# Minibinder mutations against a Sutterella sulfur carrier protein

The target is the molybdopterin synthase sulfur carrier subunit from unclassified Sutterella.

Target sequence: MKIEVKYFALLREAVAVDSETIELEAAAATVNDVREKLCEDPSRRTAFETVKRIRAAVNGEMAPMTAEVKDGDVVAFFPPVTGG

Starting minibinder sequence: SPEQDRKTLEFIKKMLKSLKRKGISLIRRARAAQAQGLSAELKQAVREWLSDSRAQVENAQNHMKKVGPDAELIRGIANVQANLRELEKLLAAS

Predicted complex (target, then binder):
């Protein structure tokens, strides 16, 4: 399946791209599987490890890391924003 | 790319619409619970929503700096910010 990934805020800065497409060979996958696939690249792994408590959204809906993803889905990752 | 910029714009629009709907629901729940006090679970849901909403407003504003203003995105920001202000008040009163 093909997944479009989008990065926002500090995570986008750490990865240095706005978006990328990845392919998962599985017919069923979760948001966490997308993150694990991205983290096979050492630069992506460093970015995800540096930015703590990363949030995710699937097709415009906030989603947990356990949420199912399907072929053609758009998954976004970004850090939380906490009040000062 | 222009195609990716359009897809990002549409994604952010969807997120703001979803956050608006969730914000309205949380406001109704928080108002209904004022007499008893908001549960720990409801307070946590509100705090998480506030964090997500602030992130997406920032993402929307940053994207418009890149691609120019978009009327629907501006309205989406305003709607989420109104819910954000109300939930901040309800959380502070709890």
């Amino acid at each position: 399946m093909k997944i479009e990934v989008k990065y926002f805020a500090l995570l986008r800065e750490a990865v240095a791209v706005d978006s990328e497409t990845i392919e998962l060979e599985a017919a069923a996958a979760t948001v966490n599987d997308v993150r694990e696939k991205l983290c096979e690249d050492p630069s992506r792994r460093t970015a995800f490890e540096t930015v703590k408590r990363i949030r995710a959204a699937v097709n415009g809906e906030m989603a947990p890391m356990t949420a199912e993803v399907k072929d053609g889905d758009v998954v976004a990752f970004f850090p939380p924003v906490t009040g000062g | 790319s222009p195609e990716q910029d359009r897809k990002t714009l549409e994604f952010i629009k969807k997120m703001l619409k979803s956050l608006k709907r969730k914000g309205i629901s949380l406001i109704r729940r928080a108002r209904a619970a004022q007499a008893q006090g908001l549960s720990a679970e409801l307070k946590q849901a509100v705090r998480e929503w506030l964090s997500d909403s602030r992130a997406q407003v920032e993402n929307a504003q940053n994207h418009m700096k890149k691609v120019g203003p978009d009327a629907e995105l501006i309205r989406g920001i305003a709607n989420v910010q109104a819910n954000l202000r109300e939930l901040e008040k309800l959380l502070a009163a709890s």

All structures and binding changes here are computational predictions, not measurements.

## Candidate 1: Q56F

The Q56F variant is predicted to bind more weakly than the starting design, which remains the parent sequence. On binder helix 2, Q56 rests against target F78, whereas phenylalanine meets target F8 instead. Binder M15 also gains contact with target M62, but the exchange apparently does not pay.

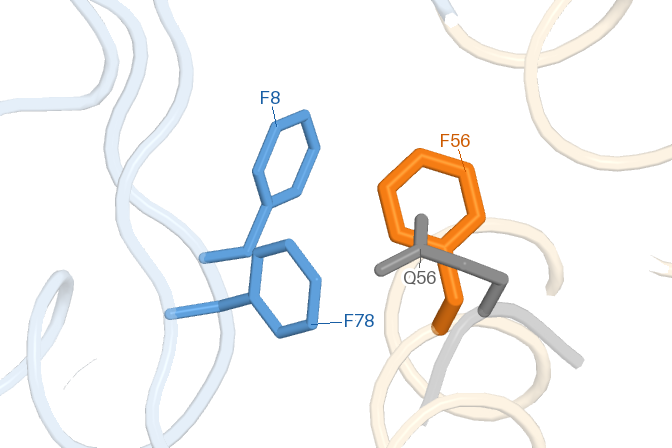
Q56F beside target F8 and F78, with the old side chain gray, the new one orange and target residues blue. Each close-up shows one of several predicted models, with close polar atoms joined by dashes; the text goes by what most predictions agree on, which may be fewer bonds.

## Candidate 2: N59P

With N59P, predicted affinity falls sharply. N59, on binder helix 2, lies against target F8, which proline only grazes. Packing against target K6 also passes from binder T8 to F11. Proline lacks the backbone NH needed for helical hydrogen bonding, so it probably disturbs the helix too.

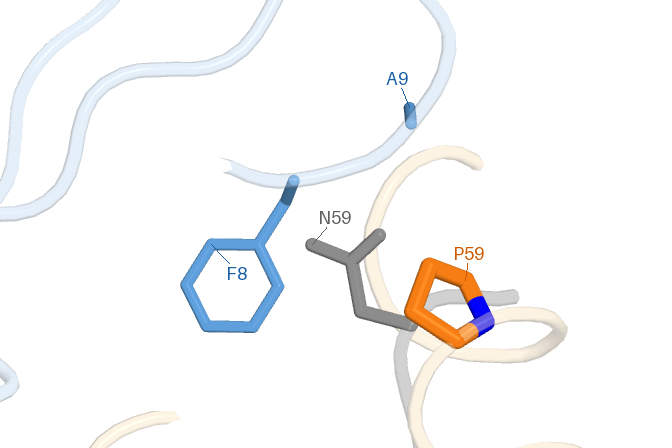
N59P with target F8 and A9.

## Candidate 3: K7E

Mutant K7E is classified as strongly affinity-reducing in the prediction. K7, on binder helix 1, forms a salt bridge with target E4, while the variant cannot be placed reliably on the target. Reversing the charge likely turns attraction into repulsion.

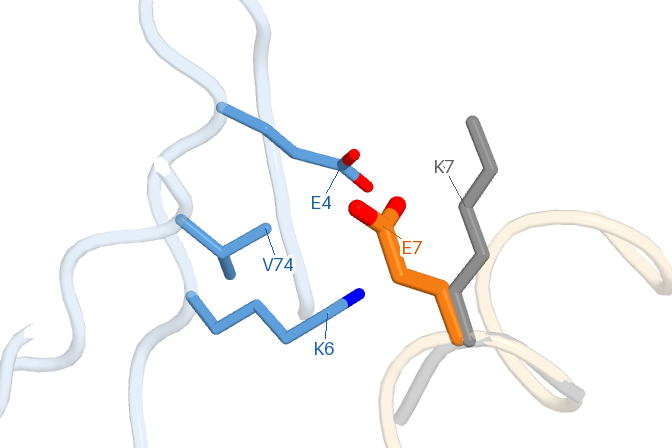
K7E, laid onto the earlier design's pose, near target E4, K6 and V74.

## Candidate 4: I12M and K22G

For I12M with K22G, both on helix 1, the predicted call is reduced binding. Methionine keeps isoleucine's packing against target F8, while glycine gives up lysine's faint contact with target E61 and M62. Binder M15 gains target M62, and binder A55 loses target F78. Glycine may loosen the helix, but neither mutation is tested alone.

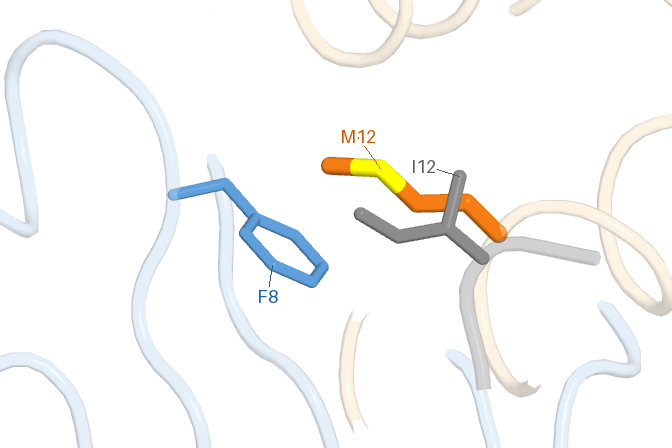
I12M beside target F8.

## Candidate 5: T8I

Variant T8I is annotated as greatly lowering computed affinity. T8, on binder helix 1, hydrogen-bonds to target K6 and nestles against K6 and F8. With isoleucine, no dependable binding arrangement emerges. Threonine's hydroxyl, which isoleucine lacks, may be what suits this spot beside a lysine.

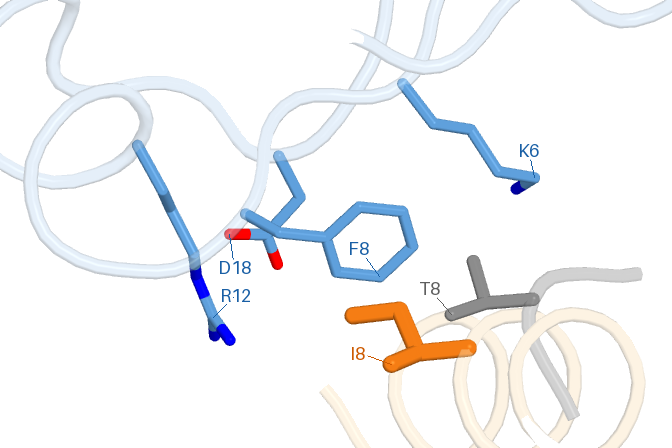
T8I among target K6, F8, R12 and D18.

## Candidate 6: N59E

The N59E variant is predicted to be a stronger binder than the parent sequence. Glutamate preserves the packing against target F8 and adds a hydrogen bond to the target's A9 backbone and a salt bridge with its R12. Extra reach and negative charge plausibly explain the gain. Elsewhere, binder Q56 replaces I12 against target F8, and binder M15 picks up target M62. N59E is carried forward.

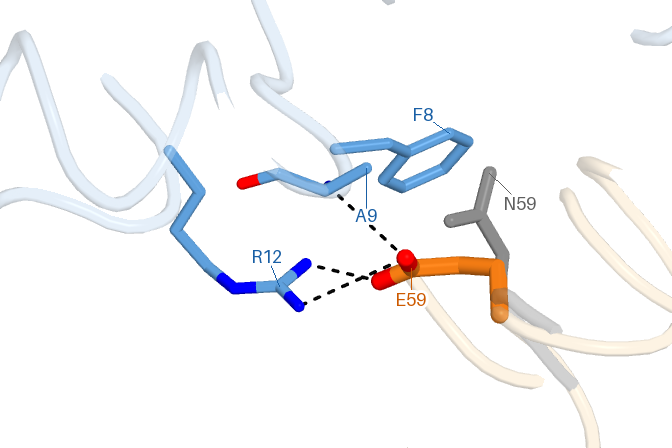
N59E with target F8, A9 and R12.

## Candidate 7: S18P and E59M

With S18P and E59M, modelled affinity drops steeply, and the complex becomes too uncertain to assign contacts. In the parent sequence, S18 on helix 1 hydrogen-bonds to target E61, and binder E59 engages target F8, A9 and R12. Proline removes a hydroxyl and may bend the helix, while methionine cannot form a salt bridge. Either or both could be responsible.

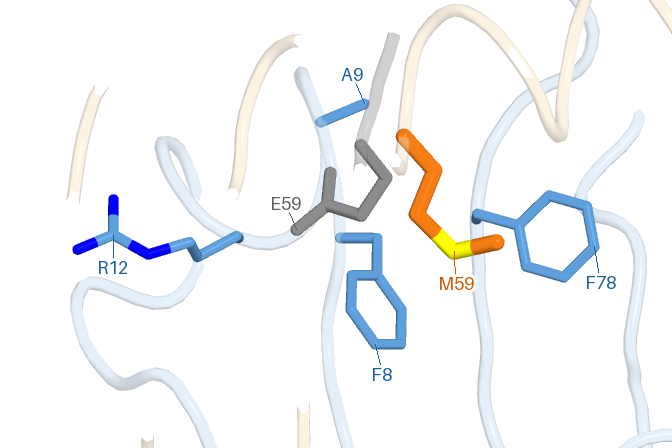
E59M near target F8, A9, R12 and F78.

## Candidate 8: E58L and N62E

The double mutant E58L, N62E is classified as enhancing predicted affinity. On binder helix 2, E58 only brushes target V81, whereas leucine packs against it, a sensible hydrophobic pairing. Binder position 62 stays at the fringe of target R12, though glutamate could add some electrostatic attraction. Their contributions are not separated here, and both join the parent sequence.

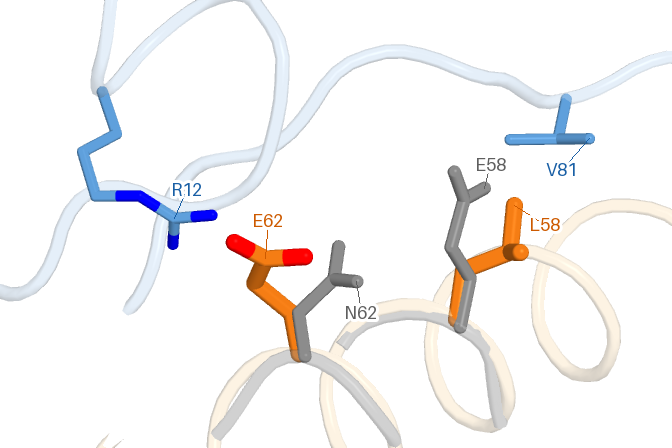
E58L and N62E with target R12 and V81.

## Candidate 9: A55P

The predicted call on A55P is greatly reduced binding. Proline retains alanine's contacts with target F78 and V81, but binder L58 loses target V81 and binder M15 loses target E61. Since the local packing survives, strain in helix 2 is a likely cause.

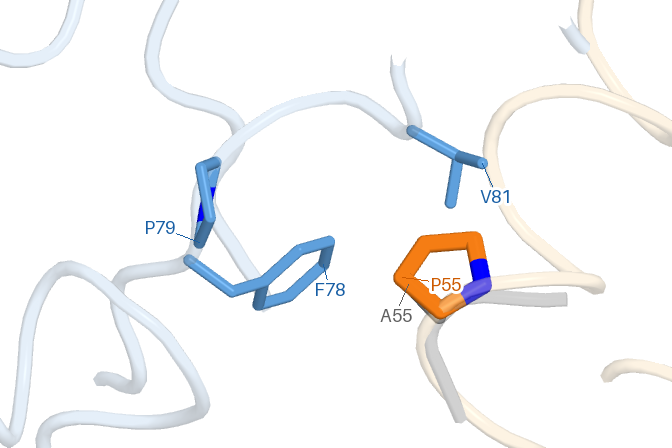
A55P beside target F78, P79 and V81.

## Candidate 10: I24D

Variant I24D is annotated as roughly preserving predicted affinity. Neither residue at this helix 1 position touches the target consistently, which probably explains the tolerance. Binder M15 loses contact with target E61 at no evident cost. The parent sequence keeps I24.

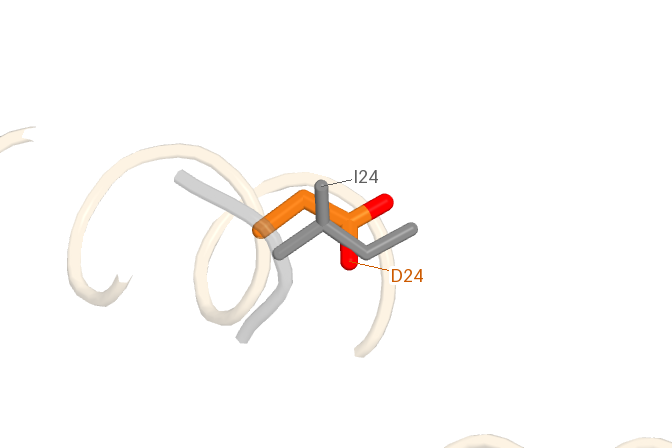
I24D, with no target residue close enough to draw.

## Candidate 11: Q56F on the updated parent sequence

The Q56F variant is expected to bind more weakly than the current parent sequence. Glutamine now contacts target F8, and phenylalanine reaches both F8 and F78. Binder T8 and I12 also gain target F8. However, target K6 loses its hydrogen bond with binder Q4 and its packing with binder T8, and binder F11 leaves target A57. The bulky ring may shift how helix 1 sits.

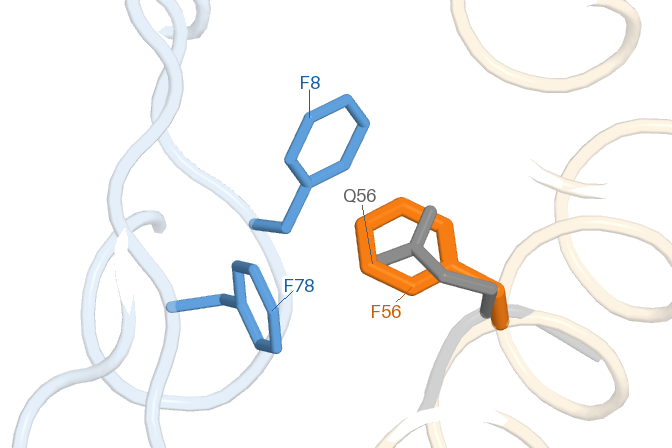
Q56F with target F8 and F78.

## Candidate 12: S51V

With S51V, computed affinity falls substantially. S51, on binder helix 2, hydrogen-bonds to the backbone of target V81; valine leans on target P80 instead. Binder M15 and S18 both lose target E61, and binder Q56 moves from target F8 to F78. A branched side chain may obstruct close approach to this target loop.

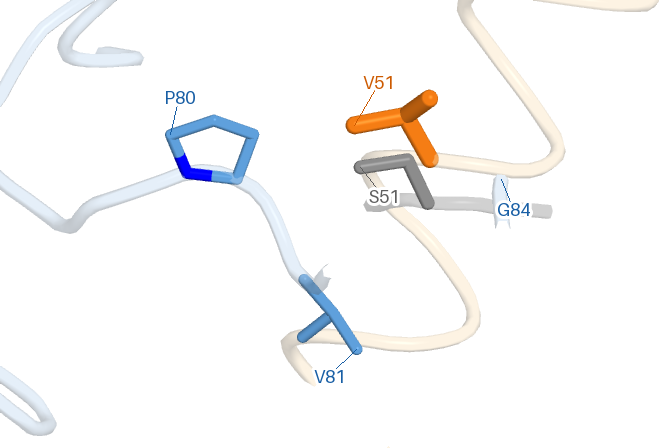
S51V near target P80, V81 and G84.

## Candidate 13: E62L

Mutant E62L is classified as about neutral for predicted affinity and is not kept. Both side chains only skim target R12, so charge at binder position 62 seems dispensable. That points toward E58L as the source of the earlier gain, but only tentatively, since binder L58 loses its packing with target V81 here without a clear penalty.

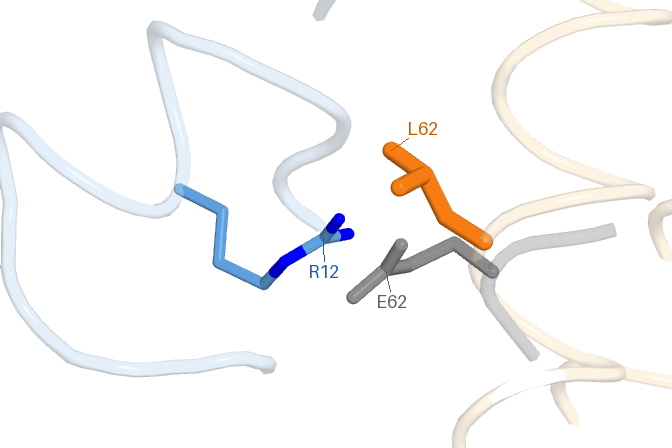
E62L beside target R12.

## Candidate 14: E48S

For E48S, the predicted call is reduced binding. E48, on binder helix 2, has only marginal contact with target R55, while serine hydrogen-bonds to it. These contacts do not explain the result, though a loss of longer-range charge attraction might.

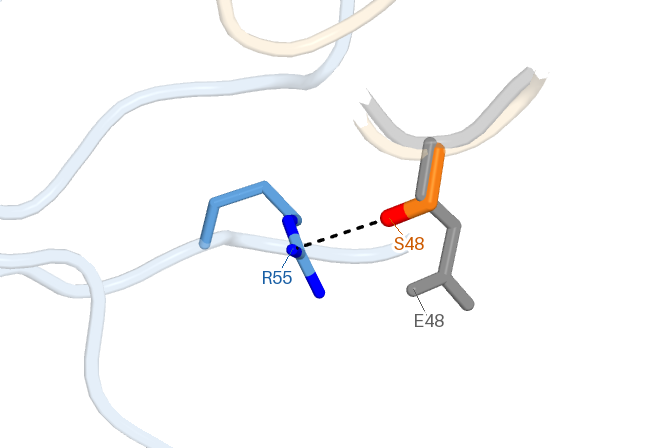
E48S beside target R55.

## Candidate 15: S51G

Variant S51G is annotated as affinity-enhancing in the model. Serine's hydrogen bond to the target V81 backbone gives way to one directly between the two backbones, and binder A55 shifts from target V81 to P80. Having no side chain may let the loop settle closer, consistent with valine's poor showing. G51 enters the parent sequence.

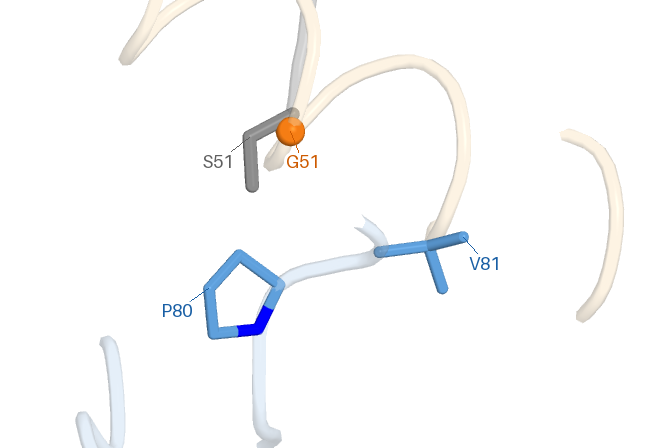
S51G with target P80 and V81.

## Candidate 16: T8A

The T8A variant is predicted to be a far weaker binder than the parent sequence. Alanine scarcely reaches target K6, giving up threonine's hydrogen bond and packing. Binder Q4 also loses its bond to target K6, and binder K7 its packing with target E4. Separating binder D5 from the like-charged target D18 does not compensate. Together with T8I, this suggests that the hydroxyl matters.

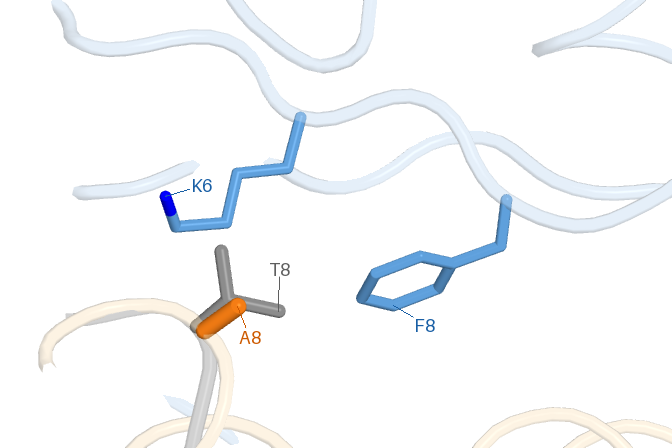
T8A near target K6 and F8.

## Candidate 17: K66Y

With K66Y, predicted affinity falls. K66, on binder helix 2, forms a salt bridge with target D18, whereas tyrosine finds no lasting partner. Binder T8 gains target F8, and binder K7 loses packing with target E4. The missing charge pair is the simplest explanation.

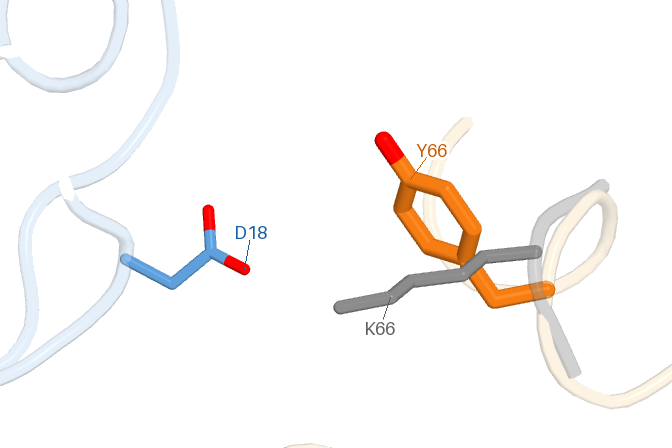
K66Y beside target D18.

## Candidate 18: G51D and E59D

The double mutant G51D, E59D is classified as strongly reducing predicted affinity. Binder D51 loses glycine's backbone hydrogen bond and only grazes the target loop from P80 to G83. Binder D59 rests against target F8 and A9 but lacks the hydrogen bond to A9 and the salt bridge with R12, probably because aspartate is too short. Helix 1 contacts also rearrange, breaking binder K7's salt bridge with target E4. The loss cannot be assigned to either mutation alone, and neither is kept.

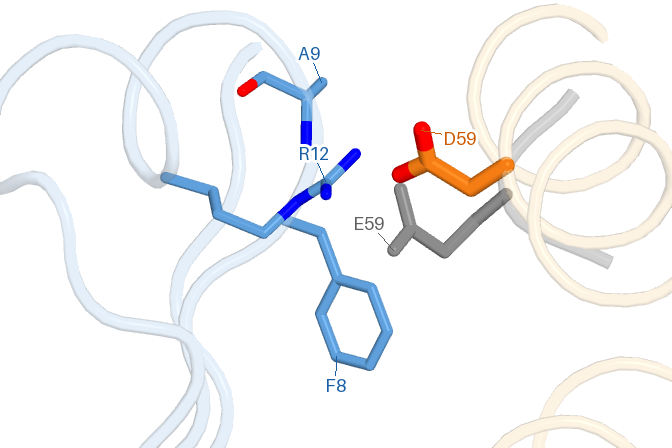
E59D with target F8, A9 and R12.

## The resulting design

The best design carries S51G, E58L, N59E and N62E. It is predicted to bind far better than the start, with a confidently modelled interface.

Final sequence: SPEQDRKTLEFIKKMLKSLKRKGISLIRRARAAQAQGLSAELKQAVREWLGDSRAQVLEAQEHMKKVGPDAELIRGIANVQANLRELEKLLAAS

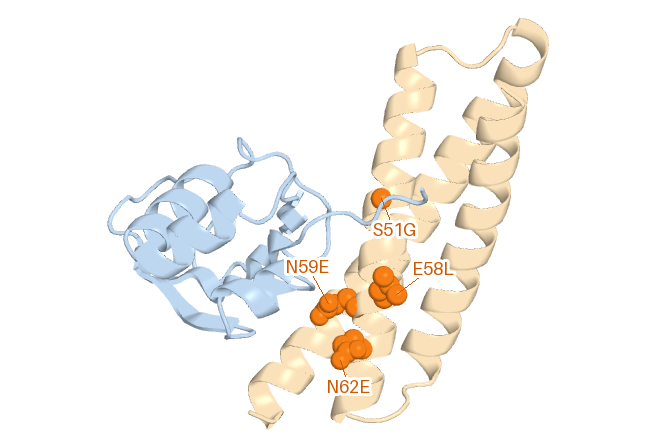
The whole final complex, with the target pale blue, the binder pale orange and side chains that differ from the start as orange spheres.

## What this target wants from a binder

On binder helix 1, the predictions favor a positive K7 opposite target E4 and a hydroxyl-bearing T8 beside target K6. Binder F11 and M15 supply broad hydrophobic packing across target F8, A57, G60 and F78, while binder R21 pairs with target E61, although no candidate varies these three positions.

On helix 2, they favor glycine at 51 against the target V81 backbone, a glutamate at 59 long enough to reach target A9 and R12, and lysine at 66 for target D18. Leucine at 58 appears to suit target V81. Binder E48 is preferred over serine near target R55, which also pairs with the untested binder D52. Binder positions 24 and 62 tolerate the changes tried.

The predictions disfavor proline within the contacting helices, charge reversal at binder position 7, nonpolar replacements at 8, added bulk at 51 and phenylalanine at 56, even when it adds packing.